Scientist: The target is a DNA-binding protein from Eubacteriales, possibly just one domain of it, and the binder is a helical minibinder of 84 residues.

Target sequence: MQNIDSIPISTDKRCYTVAELQKMLGISRGSVYQLLKTGQFHWFKIGTAIRISKFSFDEWLNGQSC

Starting binder sequence: SELEREIEELTERLAVTAIEIMDVAYKKGIPVERIMELIMEMLNEAVTRAKERGMSSPRVKRELIATFKRGLRILERILEEVKQ

Predicted structure:
């Protein structure tokens, strides 16, 4: 499996990007946007930039296994 | 460009600060969702206005930067308050 070097990796440990969610969940960009619209974890959009709370998302993800 | 890079940097700082506010407030049980929604709406309205006026204009970019800097000061103040 070749590493995806062209996908930006956020240097801020408190946030994920859309690309990071795509990788972690194994889903398309469009599917990530649909997930974000459900409002189940904290995220912000400022202009074109989307940042997802790592704490909130990780908590949500852990809750999915229950 | 230099102005575009500054906008990107301020955008990152705004988002990171907003996320820290939400994380701290959640852990302490402080309700901040409404004020954060209002601030984000203000910032995104400023982006919309800048796009309507022409983001290729250096003057429009400088005005957006000024708005983003003001927004950052507001968020930093809120972060101080929730951390107390």
């Amino acid at each position: 499996m070749q590493n995806i070097d062209s996908i930006p990796i956020s240097t801020d440990k408190r946030c994920y990007t859309v690309a990071e969610l795509q990788k972690m969940l194994g889903i398309s960009r469009g599917s990530v946007y649909q997930l974000l619209k459900t409002g189940q974890f904290h995220w912000f959009k400022i202009g074109t930039a989307i940042r997802i709370s790592k704490f909130s998302f990780d908590e949500w993800l852990n809750g999915q296994s229950c | 460009s230099e102005l575009e890079r500054e906008i990107e940097e301020l955008t990152e700082r705004l988002a990171v600060t907003a996320i820290e506010i939400m994380d701290v407030a959640y852990k302490k049980g402080i309700p901040v969702e409404r004020i954060m929604e209002l601030i984000m709406e203000m910032l995104n309205e400023a982006v919309t206005r800048a796009k309507e006026r022409g983001m290729s204009s250096p003057r429009v970019k400088r005005e957006l930067i000024a708005t983003f800097k003001r927004g950052l000061r507001i968020l930093e103040r809120i972060l101080e308050e929730v951390k107390q």

What is the site like?

Colleague: It centres on the target's strands, around Phe44, Ile46 and Arg51, and extends to nearby loops and a helix bearing Phe55 and Glu59. All the structures and binding changes here are computational predictions, not experimental observations. Each variant is compared with the parent sequence, meaning the best design up to that point.

Scientist: In the binder's first helix, Thr11 rests against target Ile46. Would the binder bind better or worse after T11A?

Colleague: Better, by prediction, so T11A enters the parent sequence. Alanine still touches Ile46, and binder Val16 gains contact with target Cys15. A small side chain without a hydroxyl may settle more easily against the nonpolar isoleucine.

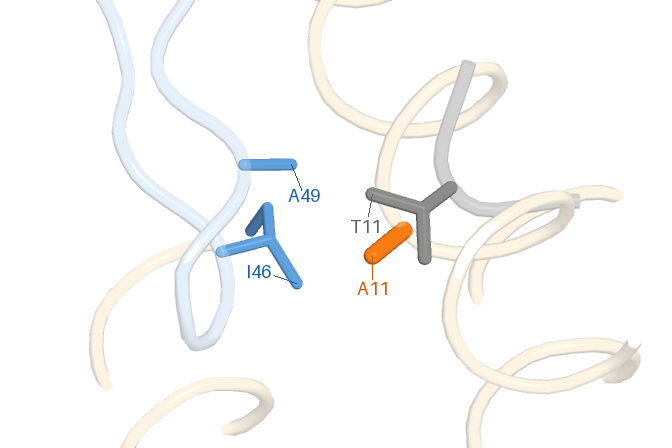
T11A beside target Ile46 and Ala49, with the old side chain in gray, the new one in orange and target residues in blue. Here and below, any dashes link polar atoms that lie close in one sampled model; a bond that most other predictions lack is treated as absent in the text.

Scientist: Leu43, in the binder's second helix, also lies against target Ile46. Is it true that L43V would impair recognition?

Colleague: True, predicted recognition suffers, and leucine stays. Valine hardly reaches Ile46. Binder Glu12 and Val16 also lose their packing against target Arg51 and Cys15, respectively, and binder Glu20 loses its salt bridge to target Arg14. The shorter side chain may alter how the whole binder sits.

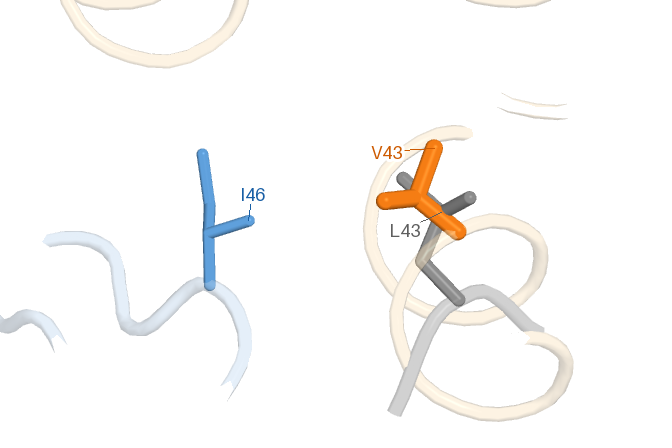
L43V beside target Ile46.

Scientist: Asp23, in the binder's first helix, hydrogen-bonds to target His42 and Ser53 and touches Phe55. Assume D23A is introduced. Is binding predicted to drop?

Colleague: Yes, it is predicted to drop sharply, so aspartate is kept. Alanine makes no lasting target contact. Binder Tyr26 also loses its hydrogen bond to target Glu59, while binder Val16 and Ile19 come away from target Cys15. The aspartate's hydrogen bonds probably hold this stretch of helix in place.

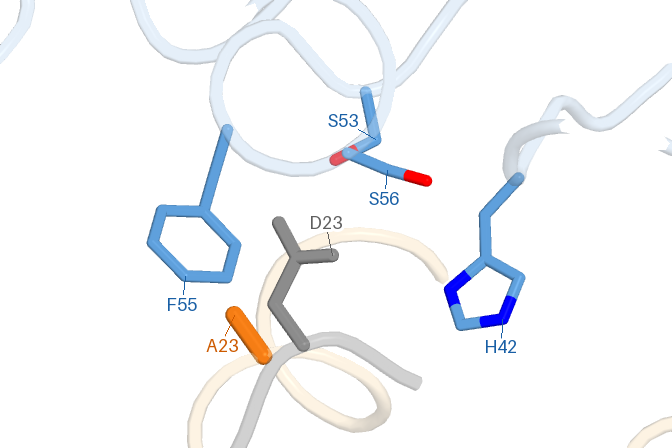
D23A with target His42, Ser53, Phe55 and Ser56.

Scientist: Besides bonding to target Glu59, binder Tyr26 leans on target His42 and Phe55. Does Y26L make the binder less effective?

Colleague: No, it is modelled as about equally effective, and the parent sequence stands. Of those partners, leucine keeps only Phe55, while binder Ile19 picks up target Trp43. The tyrosine's hydrogen bond may add little, or the new packing may offset its loss.

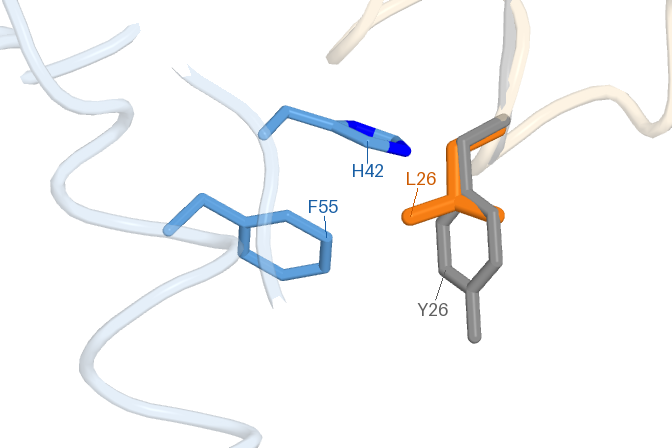
Y26L near target His42 and Phe55, with the old binder laid onto the new pose.

Scientist: Ile19, in the binder's first helix, sits among target Cys15, Phe44, Arg51, Ile52 and Ser53. Should I prioritize I19V when choosing binders to make?

Colleague: Yes, predicted binding rises, and I19V is carried forward. Valine keeps target Cys15, Arg51 and Ser53 but gives up Phe44 and Ile52. The contacts alone don't explain the gain, though isoleucine may be a little bulky for this spot.

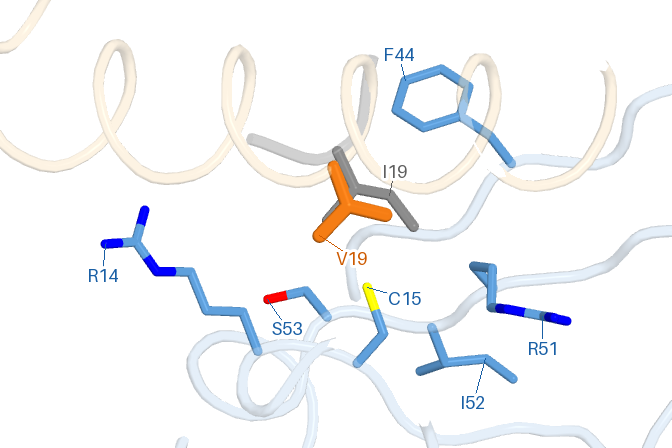
I19V among target Arg14, Cys15, Phe44, Arg51, Ile52 and Ser53.

Scientist: Val47, in the binder's second helix, meets target Gly47. Would binding be better or worse after V47L?

Colleague: Neither, it is expected to be similar, so valine remains. Leucine only grazes the glycine, which suggests that close packing here contributes little.

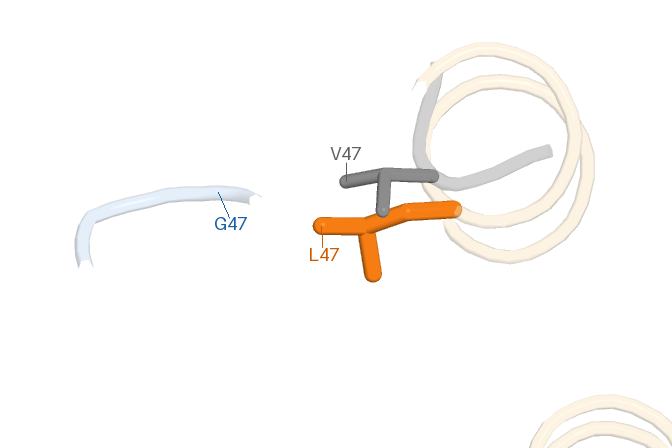
V47L beside target Gly47.

Scientist: Ala15, in the binder's first helix, touches target Arg51. Suppose I say A15M would impair recognition. True?

Colleague: Not true; computed recognition improves, and A15M joins the parent sequence. Methionine reaches across target Phe44, Lys45, Ile46, Ala49, Ile50 and Arg51. Binder Val16 and Val19 lose contact with target Arg51, as does binder Leu43 with target Ile46. The long, flexible, nonpolar side chain probably more than compensates by covering strand surface that alanine cannot reach.

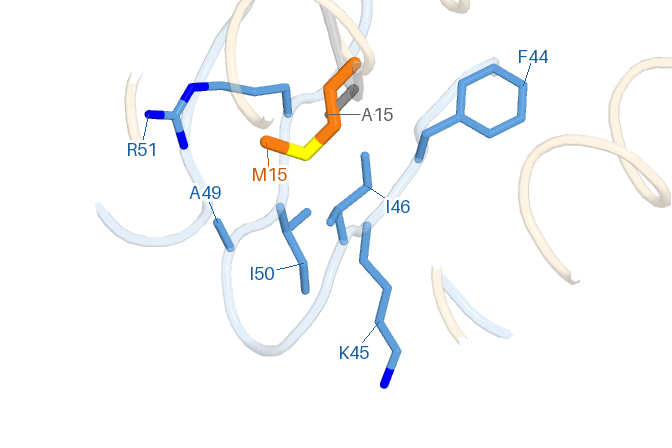
A15M with target Phe44, Lys45, Ile46, Ala49, Ile50 and Arg51.

Scientist: Arg49, in the binder's second helix, has no stable contact with the target. If R49E is introduced, is binding predicted to fall?

Colleague: No, it is predicted to stay level, and arginine is retained. Glutamate finds no partner either, so the charge reversal is probably too far from the target to matter.

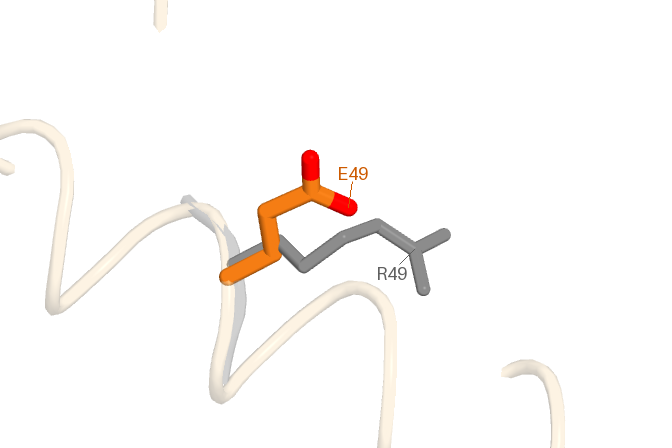
R49E, with no target residue close enough to be drawn.

Scientist: Binder Met42, on that same helix, also lacks a regular target partner. Does M42R render the binder less effective?

Colleague: No, about equally effective in the predictions, so the parent sequence is unchanged. Arginine stays off the interface too, which is presumably why its charge is tolerated.

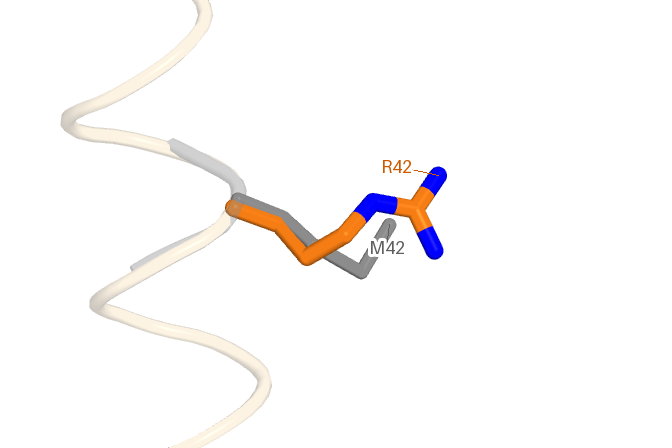
M42R, with no target residue near enough to show.

Scientist: Binder Met40, also in the second helix, presses against target Phe44 and Ile46. Should M40I be a priority?

Colleague: No, predicted binding falls, and the substitution is dropped. Isoleucine keeps Phe44 but loses Ile46, and binder Asp23 loses its hydrogen bond to target His42. A side chain that branches close to the backbone may fit this space less well than a slender, flexible one.

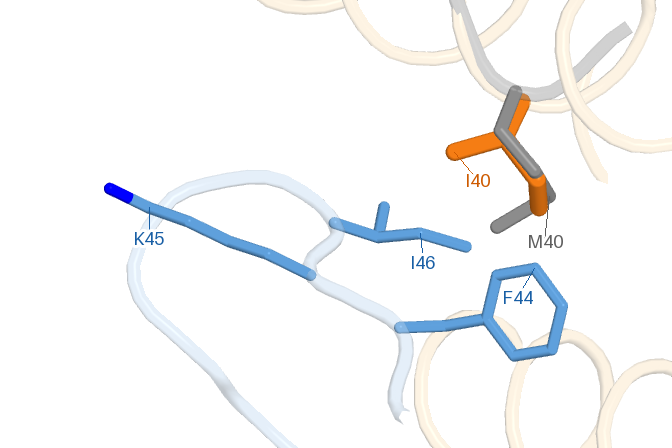
M40I beside target Phe44, Lys45 and Ile46.

Scientist: Lys27, in the binder's first helix, lies along target Phe55. Better or worse after K27M?

Colleague: Neither, modelled binding is similar, and lysine stays. Methionine touches the same ring, so the contact probably relies on the nonpolar part of the side chain, with little need for a charge.

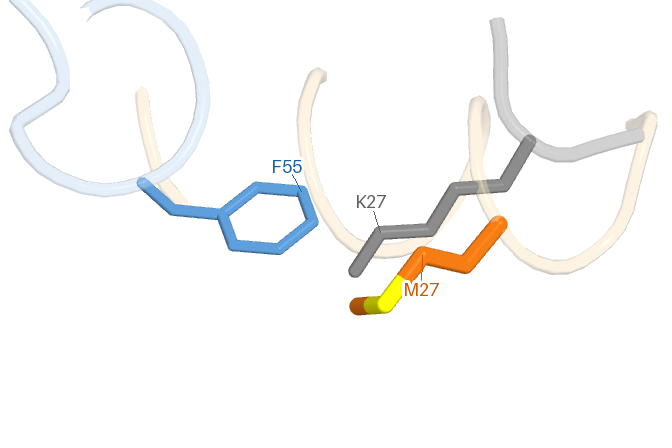
K27M beside target Phe55.

Scientist: Ser57 is in a binder loop, with no persistent target contact. S57D would impair recognition: true or false?

Colleague: False; recognition is predicted to hold steady, and serine is kept. Aspartate doesn't engage the target either, as seems reasonable for a loop away from the site.

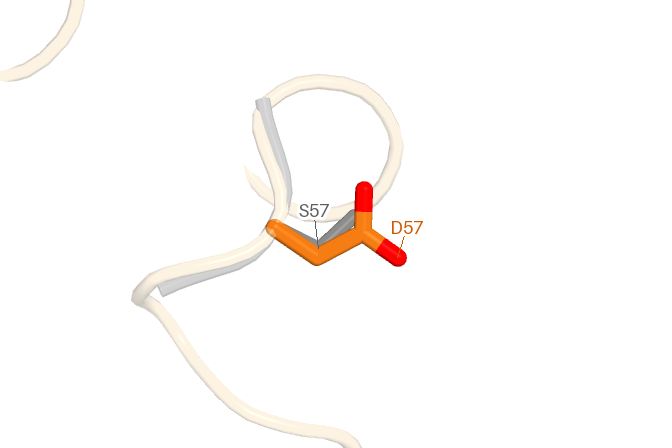
S57D, with no target residue within drawing range.

Scientist: Leu14, in the binder's first helix, nestles against target Ile46. Assuming L14K is made, is binding expected to drop?

Colleague: Yes, the predicted drop is large, so leucine remains. The variant has no reliable placement on the target, so its contacts can't be described. A likely cause is the cost of burying a charged group where leucine provides hydrophobic packing.

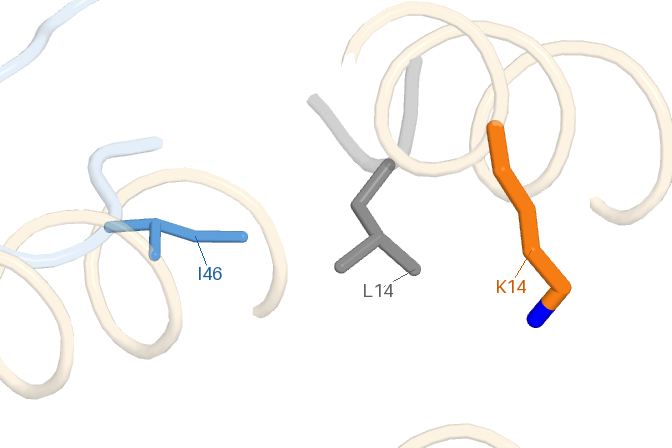
L14K near target Ile46, with the variant laid onto the earlier design's pose.

Scientist: Back to binder Met40, against target Phe44 and Ile46. Does M40Q make the binder less effective?

Colleague: No, it is predicted to be more effective, and M40Q goes into the parent sequence. Glutamine gives up Ile46 but keeps Phe44 and hydrogen-bonds to the backbone of target Lys45. Binder Val19 gains contact with target Trp43, and binder Leu43 with target Phe44. Glutamine is slender like methionine, and its amide probably helps by satisfying an exposed backbone group on the strand.

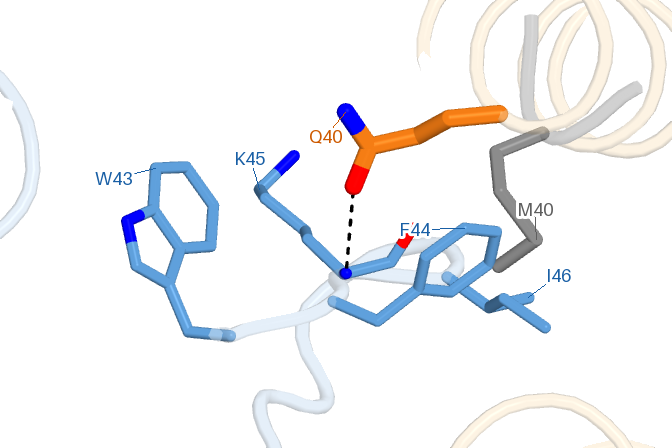
M40Q with target Trp43, Phe44, Lys45 and Ile46.

Scientist: Glu20, in the binder's first helix, now only brushes target Arg14. Should I prioritize E20D?

Colleague: There is no particular reason to; computed binding is about the same, so glutamate stays. The shorter aspartate is also only marginally in contact with Arg14, suggesting that this charge pair adds little.

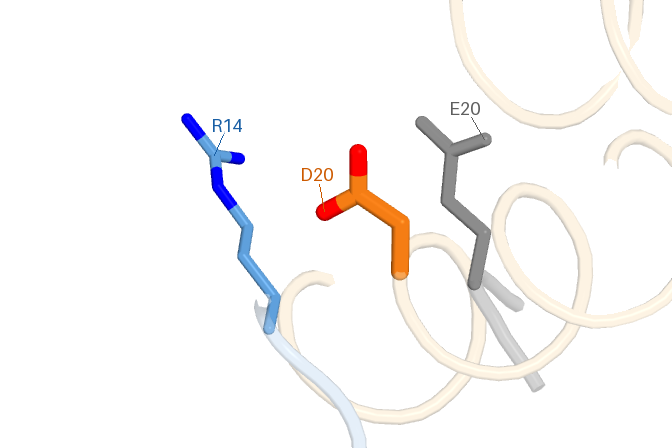
E20D beside target Arg14.

Scientist: And E20L, which removes the charge from that glancing contact with target Arg14? Better or worse?

Colleague: Neither, according to the prediction, and the parent sequence stands. Leucine does settle against the arginine, but this spot may be too peripheral for either packing or charge to count for much.

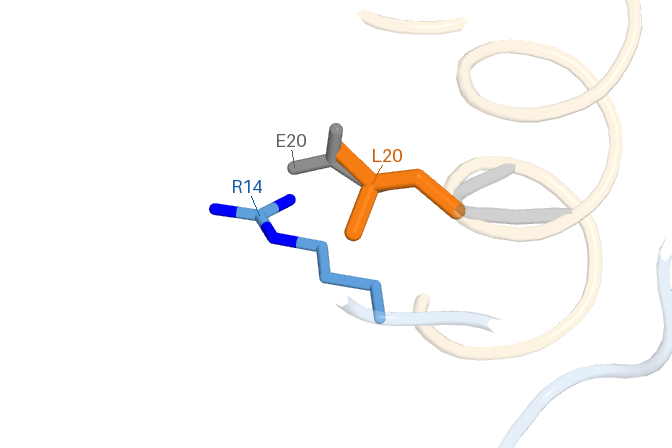
E20L beside target Arg14.

Scientist: Binder Gln40 touches target Phe44 and bonds to the backbone of target Lys45. Is it true that Q40W would impair recognition?

Colleague: True, modelled recognition is weaker, so glutamine is retained. Tryptophan also bonds to that backbone and contacts target Phe44 and Ile46. Binder Val19 trades target Trp43 for Phe44, and binder Glu20 closes in on target Arg14. However, target His42 loses both its hydrogen bond with binder Asp23 and its packing with binder Tyr26. The bulky ring may shift the binder, costing more elsewhere than it gains locally.

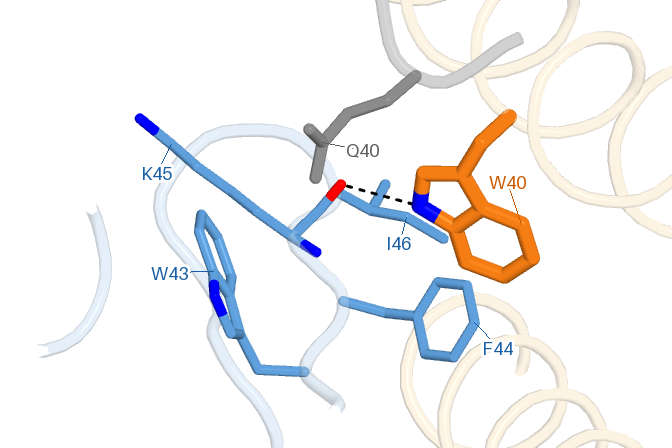
Q40W with target Trp43, Phe44, Lys45 and Ile46.

Scientist: Glu12, in the binder's first helix, forms a salt bridge with target Arg51. Assume E12Y is introduced. Is binding predicted to drop?

Colleague: No, it is predicted to stay level, and glutamate is kept. Tyrosine instead rests on target Asp12 and hydrogen-bonds to its backbone, which may make up for the lost salt bridge.

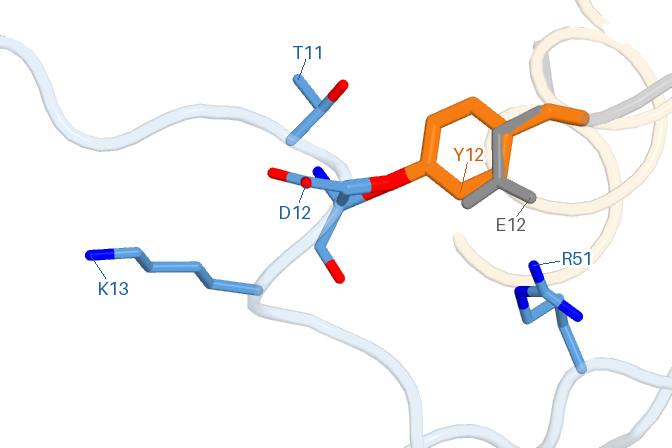
E12Y with target Thr11, Asp12, Lys13 and Arg51.

Scientist: Which design comes out best overall?

Colleague: The one carrying T11A/A15M/I19V/M40Q. It is predicted to bind far better than the starting design, and its interface is modelled with confidence.

Final binder sequence: SELEREIEELAERLMVTAVEIMDVAYKKGIPVERIMELIQEMLNEAVTRAKERGMSSPRVKRELIATFKRGLRILERILEEVKQ

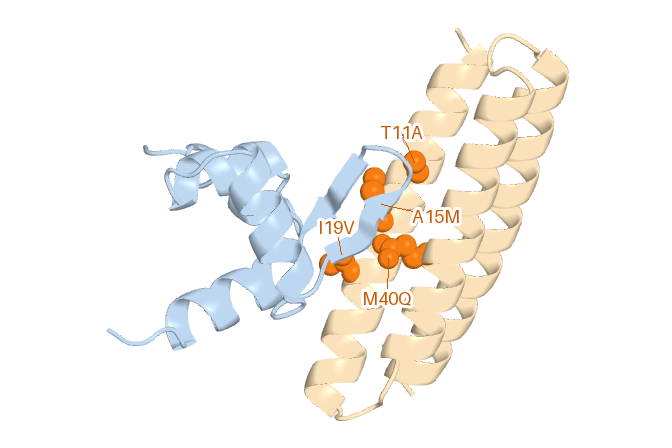
The whole final complex, with the target in pale blue, the binder in pale orange and the side chains that differ from the start as orange spheres.

Scientist: So what does this target want from a binder?

Colleague: The predictions favor nonpolar cover over target Phe44 and Ile46. Binder Ala11, Leu14 and Phe68 meet the isoleucine, binder Ala18, Met22, Met36 and Leu43 meet the phenylalanine, and the long Met15 spans both. Size has to suit each binder position: alanine is preferred to threonine at 11 and valine to isoleucine at 19, but methionine to alanine at 15.

Around that patch, they favor well-placed hydrogen bonds, from binder Asp23 to target His42 and Ser53, and from a slender Gln40 to the backbone of target Lys45. Binder Asn44 also bonds to the target backbone, though no variant tests its contribution.

Scientist: And what should a design avoid?

Colleague: Above all, the predictions disfavor lysine at binder position 14 and cutting Asp23 back to alanine. They also count against valine at 43, and isoleucine or tryptophan at 40. Binder positions 12, 20, 26, 27 and 47 tolerate the substitutions tried, as do 42, 49 and 57 away from the interface, but none offers a predicted gain. The favored binder fits the hydrophobic strand surface closely while keeping the hydrogen bonds of its Asp23 intact.